# Reading a Binder's Interface with an OsmC-like Protein

The target is an OsmC-like protein from Alphaproteobacteria; the sequence may be one domain of it.

Target sequence: MVKPPPTPDIPPSLGGKRALDFVVAQAKADPSAVRTLRCRTVAQGRLSQLNYIRDLPPQPVMEDEPEGILGEAAAPNASEALLAALGSCLSIGIHANALARGIPIRSLELSVEADINMTSVWGAGDLHPKTIGFESIRVAVSIDADASRKVLAAMIKHTVLWSPVANTLHNPVHLDVGLTPATPAVPAAA

Starting binder, 66 residues: SEETYQDAVYDLANKYPESKEKVADFFFEAPDDDDEEEIAKAKELLSLLDKGIPIDEALEIVRKNR

Computed backbone of the complex, before any changes:
């Protein structure tokens, strides 16, 4: 007896091709559906932050300060965290793409590199022709799978086209960064 | 820096988002080892769509020319 998929309170997983086909069919049934992803970033001092995502343990993000002089910080910086998000998104997308096409993957590793101009830090040194942000990003995919190299290259190109993180990095995104309203001071009891 | 396959295909897919799935499938189903040829296909397809040629016809024209 085939039971219906779980209710909306349990997110579906990429367990197999059948599960993937169901998730794709659900997405096509409601193409206007929007899901809000949330992260709460709380400064800890000394250029350190904790990022709270759902009920997961918070993840640190740190800029080098003393360890940058004598060594590296114990957590990635913000730019490095962005590269990790890209690598993870592409890795997941390659796995999903291969699963949809019936291609077993034995191993998959992505090397993600980016060039960034360090002279425009915190509003200093912002002179033409300097670029703020990543000048370029390079991803090298090492894959061992049951398909020809030509098919794997095409699969990777297809994955990049549909990657939410890759699209976010390549295409303009509307940003709205604002100060929350002040909390009114409580008058002193007089 | 230098235009990549991703740059060319993103331009195409962003301008014609309703055609994105067919475009992605076309490049997967008929891959070319030469990225310059893949870029040329994307640019030709973009040009045909800019002229108002429907996506299925445009894909067929590109298949014939390449």
């Amino acid at each position: 007896m085939v039971k219906p998929p779980p209710t909306p309170d349990i997110p579906p997983s990429l367990g197999g091709k059948r599960a993937l086909d169901f998730v794709v069919a659900q997405a096509k049934a409601d193409p206007s559906a929007v899901r809000t992803l949330r992260c709460r970033t709380v400064a800890q001092g000394r250029l350190s932050q904790l990022n709270y995502i759902r009920d997961l343990p918070p993840q640190p993000v740190m800029e080098d300060e003393p360890e940058g002089i004598l060594g590296e910080a114990a957590a990635p910086n913000a730019s490095e965290a962005l590269l990790a998000a890209l690598g993870s998104c592409l890795s997941i997308g390659i796995h999903a793409n291969a699963l949809a096409r019936g291609i077993p993957i034995r191993s998959l590793e992505l090397s993600v590199e980016a060039d960034i101009n360090m002279t425009s830090v915190w509003g200093a040194g912002d002179l033409h022709p300097k670029t703020i942000g990543f000048e370029s990003i390079r991803v090298a995919v090492s894959i061992d799978a049951d398909a020809s190299r030509k098919v794997l290259a095409a699969m990777i190109k297809h994955t990049v086209l549909w990657s939410p993180v890759a699209n976010t990095l390549h295409n303009p995104v509307h940003l709205d960064v604002g100060l929350t309203p002040a909390t009114p001071a409580v008058p002193a009891a007089a | 820096s230098e235009e990549t396959y991703q740059d060319a295909v993103y331009d195409l897919a962003n301008k014609y988002p309703e055609s994105k799935e067919k475009v992605a499938d076309f490049f997967f189903e008929a891959p070319d080892d030469d990225d310059e040829e893949e870029i040329a296909k994307a640019k030709e397809l973009l040009s045909l769509l800019d002229k108002g040629i429907p996506i299925d016809e445009a894909l067929e024209i590109v298949r014939k020319n390449r």

The structures and the binding outcomes below are all computed from predicted interfaces, and nothing here has been measured.

## Helix 3 beside K157

What happens if the charge at binder position 35 is reversed, with D35R? In the template, meaning the best design so far, D35 sits on helix 3 and forms a salt bridge with the target's K157. The substitution is expected to reduce affinity, so the template stays as it is. The model gives no reliable placement for R35, but a likely reason is charge: arginine and K157 are both positive and should repel each other.

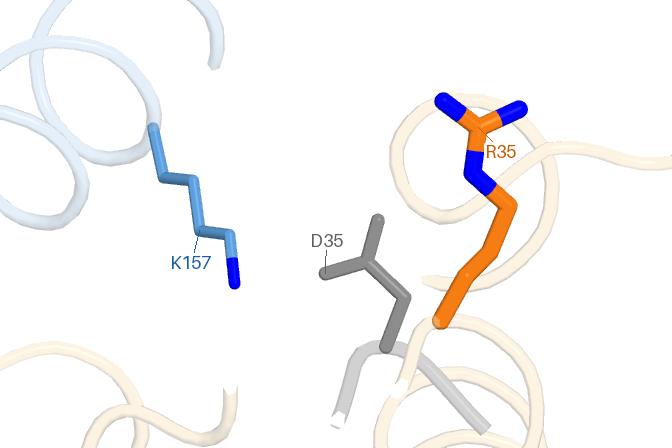
D35R, with the old side chain in gray, the new one in orange and the target's K157 in blue. In every panel, a dashed line is a polar contact in that particular model; the text counts only contacts that most of the models share.

## Helix 1 at position 10

Can a long, positively charged side chain replace the tyrosine in Y10R? On helix 1 of the binder, Y10 hydrogen-bonds to the backbone of the target's V160 and packs against L161, N167 and H170. The variant scores below the template, which is kept. R10's contacts can't be read with confidence. Arginine has no aromatic ring, and that probably costs packing here.

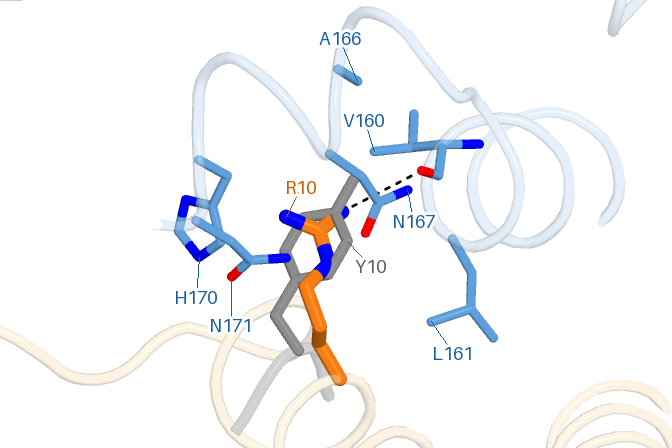
Y10R, with target residues V160, L161, A166, N167, H170 and N171.

Does lysine, slimmer but also positive, do any better at the same place? Y10K starts from the same template and puts the same tyrosine contacts at stake. Predicted binding is reduced again, and the template is unchanged. K10 has no dependable pose either, but the result fits the same inference: a flexible charged chain is a poor stand-in for a ring at this spot.

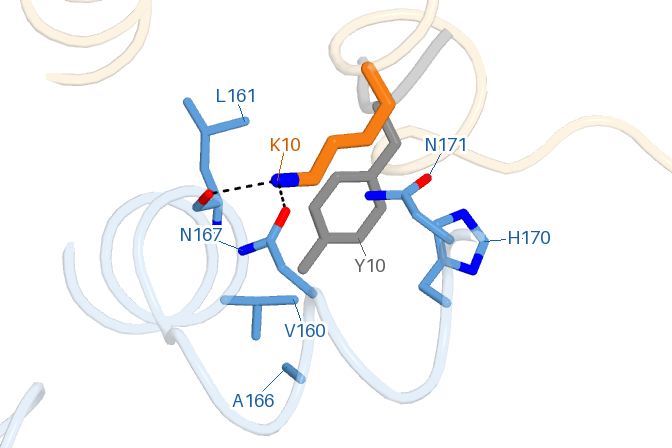
Y10K, with target residues V160, L161, A166, N167, H170 and N171.

## Helix 2 and the loop after it

What if three neighboring contacts change at once, through K20E, E21S and P31A? On helix 2, K20 hydrogen-bonds to the backbone of the target's L161 and to N167, and packs on L161 and W162. Next to it, E21 forms a salt bridge with the target's K28 and rests on W162. In the following loop, P31 uses its own backbone to hydrogen-bond with K150, and also packs on K150 and A154. Together the substitutions are expected to reduce affinity, and the template stands. None of the new residues is placed reliably. Losing the negative charge opposite K28 may contribute, but this round can't separate the three effects.

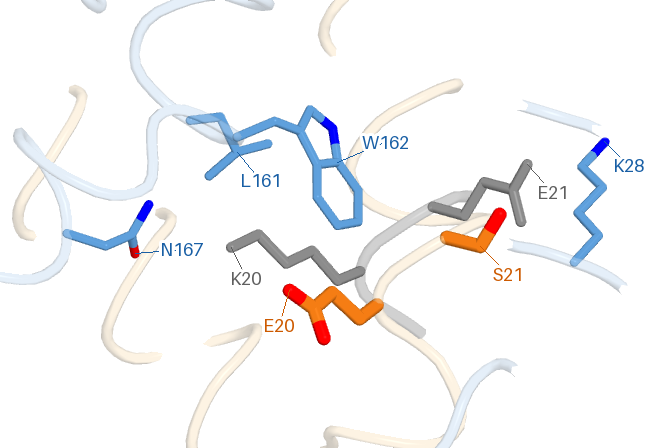
K20E and E21S, with target residues K28, L161, W162 and N167.

What does a large aromatic side chain do in that loop, with P31Y alone? The proline it replaces has the K150 and A154 contacts just described. This variant scores above the template and becomes the new one. Y31 packs on the target's K150 and V151, while the backbone hydrogen bond and the A154 contact drop out. Elsewhere, Y10 now also touches V160, and the binder's D32 forms a salt bridge with K150. The likely gain is the tyrosine's broader surface against the target.

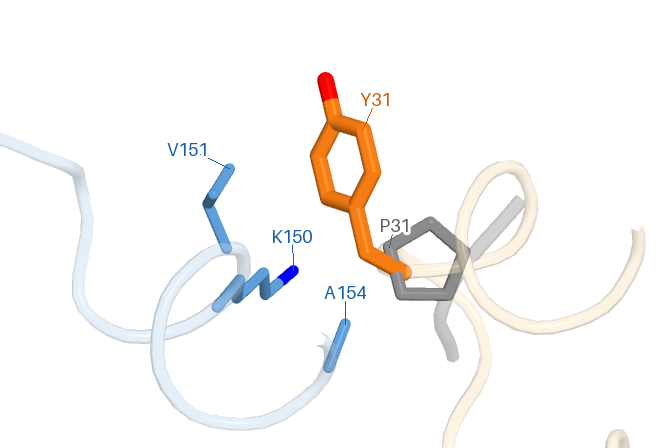
P31Y, with target residues K150, V151 and A154.

## Helix 1 and its neighbors

Is there room for a ring at position 7 too, through D7F? D7, on helix 1, makes only marginal contact with the target's H170. Predicted binding is essentially unchanged, so the template is not replaced. F7 does pack on H170, yet the contacts don't show why this extra packing brings no benefit.

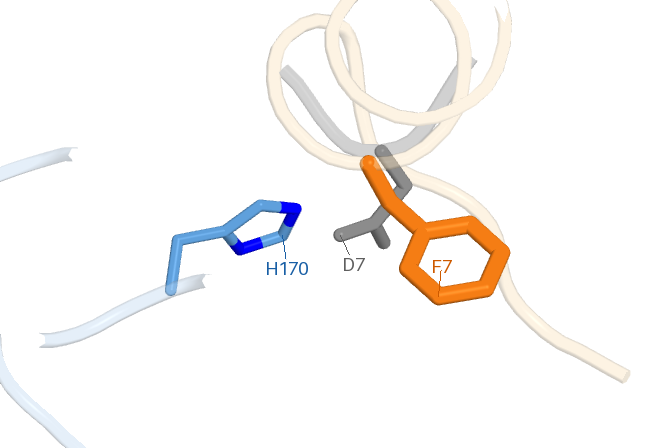
D7F, with target residue H170.

How do D7Q, Y10K and E38K fare together? D7 still has its slight contact with H170, Y10 has its hydrogen bond and packing around V160, L161, N167 and H170, and E38 on helix 3 forms a salt bridge with the target's K157. The combination scores far below the template, which carries on. No new contact can be trusted. Y10K already scores poorly by itself in the starting design, and E38K sets a positive charge near K157, so repulsion may add to the loss. How much each substitution contributes is unknown.

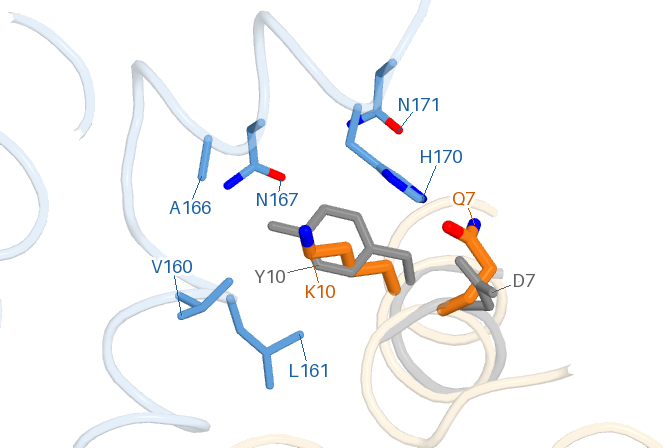
Y10K and D7Q, laid onto the earlier design's pose, with target residues V160, L161, A166, N167, H170 and N171.

What about D7Q, N14H and E21L? Besides D7's light touch on H170, this round puts at stake N14's hydrogen bond to the target's N171, and E21's salt bridge with K28 and packing on W162. Affinity is expected to fall sharply, and the template remains. The new side chains have no reliable positions. Leucine can't form a salt bridge with K28, which is one plausible cost among three entangled changes.

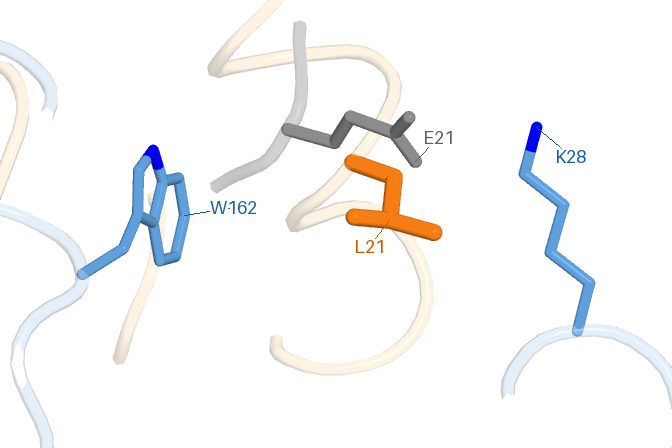
E21L, with target residues K28 and W162.

Do the milder swaps Q6M, E21D and A24T sit more easily? Q6 only grazes the target's K157 and V160, E21 has its K28 and W162 contacts, and A24 on helix 2 packs on W162. Predicted binding is reduced, and the template stays. The new contacts are again unclear. Threonine is bulkier than alanine and may crowd W162, though the other two substitutions could be responsible instead.

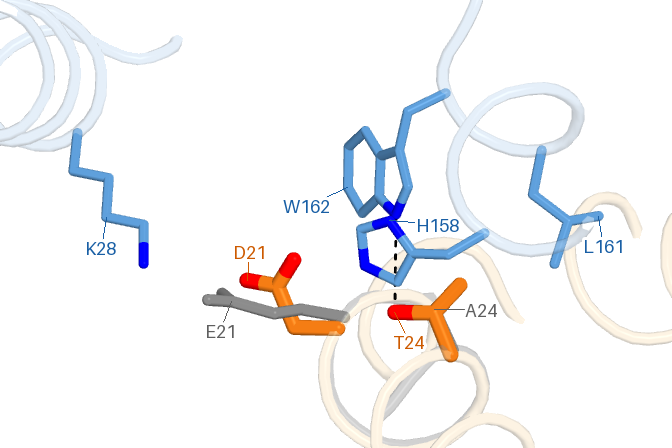
A24T and E21D, with target residues K28, H158, L161 and W162.

Can helix 1 carry two phenylalanines, through Q6F and Y10F? Q6 has little contact to lose, whereas Y10 has its hydrogen bond to the backbone of V160 along with its packing. The pair scores above the template and replaces it. F6 now packs on K157 and V160. F10 keeps its packing on V160, L161, N167 and H170 but gives up the hydrogen bond. Y31 moves from V151 to A153, A154 and K157 while staying on K150, K20 loses its packing on L161, and D32 loses its salt bridge. Added aromatic packing at position 6 may outweigh the lost hydrogen bond, but the two substitutions are not tested apart.

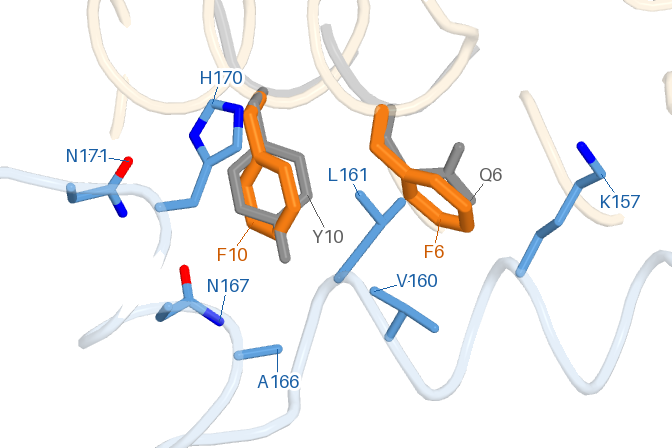
Y10F and Q6F, with target residues K157, V160, L161, A166, N167, H170 and N171.

## Helix 2 against W162, and the outer side of helix 3

What if A24R puts a long charged chain near W162, alongside D32A in the loop? A24 packs on W162, and D32 is barely in reach of K150. The result is far below the template, which is retained. Neither new residue has a trustworthy pose. Arginine is much larger than alanine and may not fit against W162, although D32A can't be ruled out as a contributor.

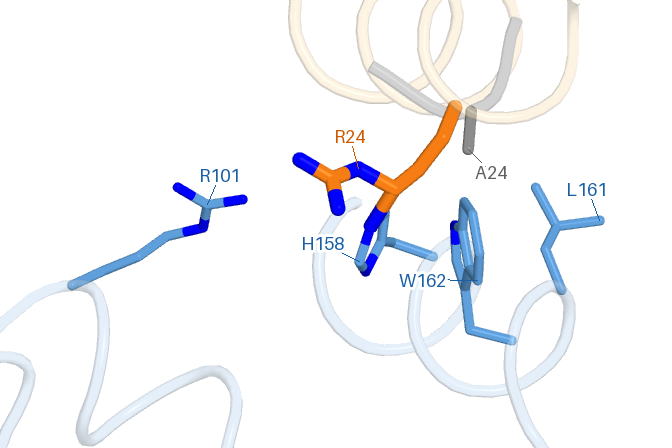
A24R, with target residues R101, H158, L161 and W162.

Can a residue that touches nothing matter? K41M is on helix 3, where K41 has no lasting contact with the target. Predicted binding is improved, and M41 joins the template. M41 doesn't reach the target either, but E38 now forms a salt bridge with K157, a contact that comes and goes between predictions. Removing a positive charge from the same helix may favor that pairing, though the contacts offer only this indirect hint.

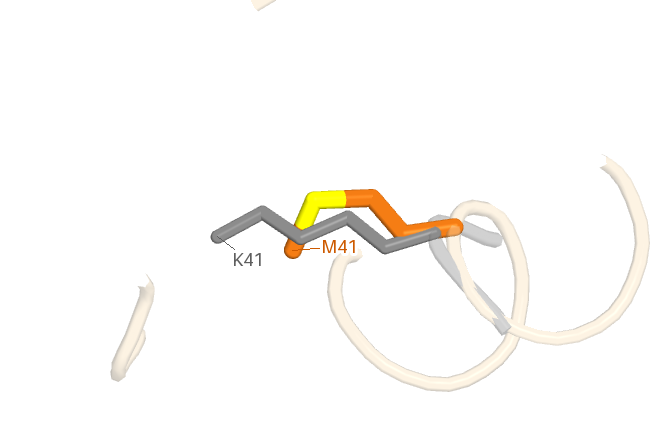
K41M, with no target residue close enough to be drawn.

## Position 28 and the loop

How does reshaping three packing residues work out, with F6V, V9F and F28W? F6 packs on K157 and V160, V9 on L161, and the binder's F28, on helix 2, against the target's R101, A154, M155 and H158. The trio is expected to reduce affinity greatly, so the template holds. V6 keeps V160 but loses K157, and F9 only skims L161. W28 retains all four of its contacts, while F10 gains A166 and K20 regains L161. Weaker packing along helix 1 is a reasonable suspect, but the round doesn't isolate it.

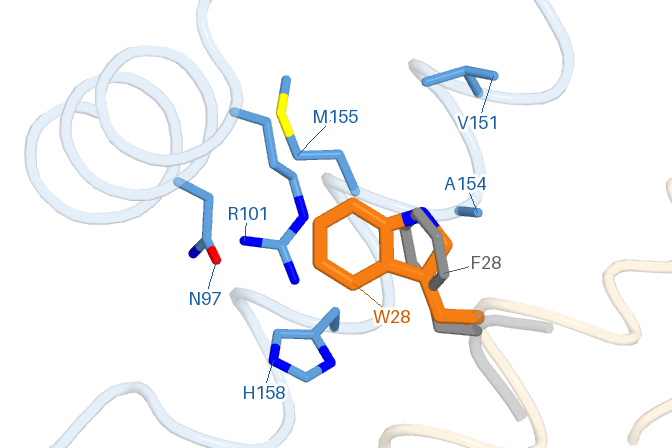
F28W, with target residues N97, R101, V151, A154, M155 and H158.

Does adding a hydroxyl to the ring help, in F28Y with D32S and L59I? F28 has the four contacts just listed, D32 is at the margin of K157, and L59 on helix 4 touches no target residue. Together they score above the template and become the new one. Y28 keeps all of F28's packing and adds a hydrogen bond to R101. S32 remains marginal and I59 makes no contact. The new polar contact is the clearest candidate for the gain, without being proven as its source.

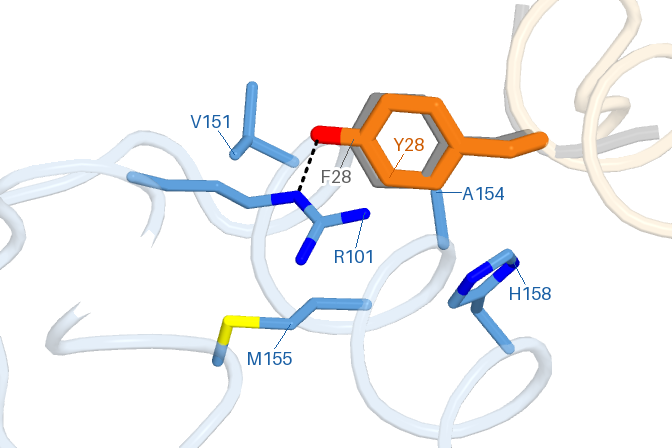
F28Y, with target residues R101, V151, A154, M155 and H158.

Is the ring at position 31 needed, or will a greasy side chain do, as in Y31L? Y31 packs on K150, A153, A154 and K157. Predicted binding is reduced, and the template keeps its tyrosine. L31 packs only on V151. Leucine is smaller and lacks the ring, which probably explains the narrower contact.

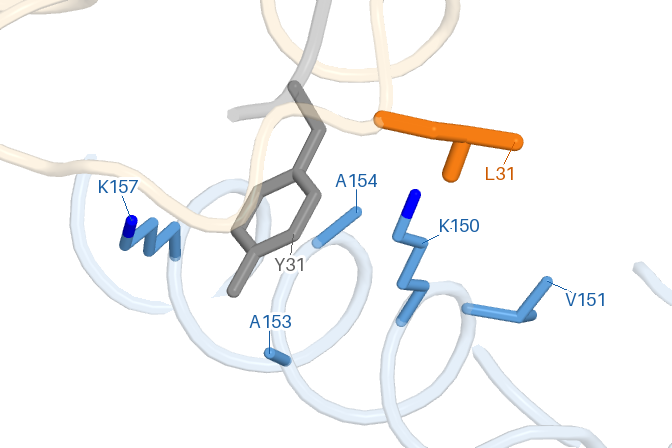
Y31L, with target residues K150, V151, A153, A154 and K157.

The best design overall is therefore the template carrying P31Y, Q6F, Y10F, K41M, F28Y, D32S and L59I, and it scores far above the starting binder.

Final binder: SEETYFDAVFDLANKYPESKEKVADFFYEAYSDDDEEEIAMAKELLSLLDKGIPIDEAIEIVRKNR

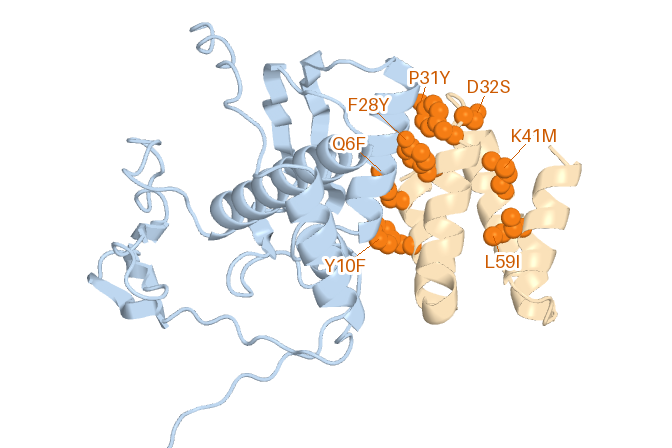
The whole final complex, target pale blue and binder pale orange, with side chains that differ from the start as orange spheres.

## What this target wants from a binder

The predictions favor aromatic side chains at binder positions 6, 10, 28 and 31. Position 31 has the clearest evidence: tyrosine alone outscores both proline and leucine. At position 10, lysine and arginine each score worse than tyrosine; phenylalanine appears in the best design, but only tested together with Q6F. At position 28, a ring that can also hydrogen-bond to the target's R101 looks promising, though its effect is not isolated.

Near the target's K157, the predictions favor negative charge. D35R alone lowers the score, while E38K does so only in company. Small A24 against W162, N14 beside N171, and K20 and E21 on helix 2 are best left alone for now, since every combination that alters them scores worse, though none is tested singly.

The things to avoid are positive charge facing K157, flexible charged chains at position 10, and, more tentatively, bulk at position 24. Two cautions remain: D7F gains contact without a better score, and K41M improves the score without touching the target, so counting contacts is not enough to judge a substitution.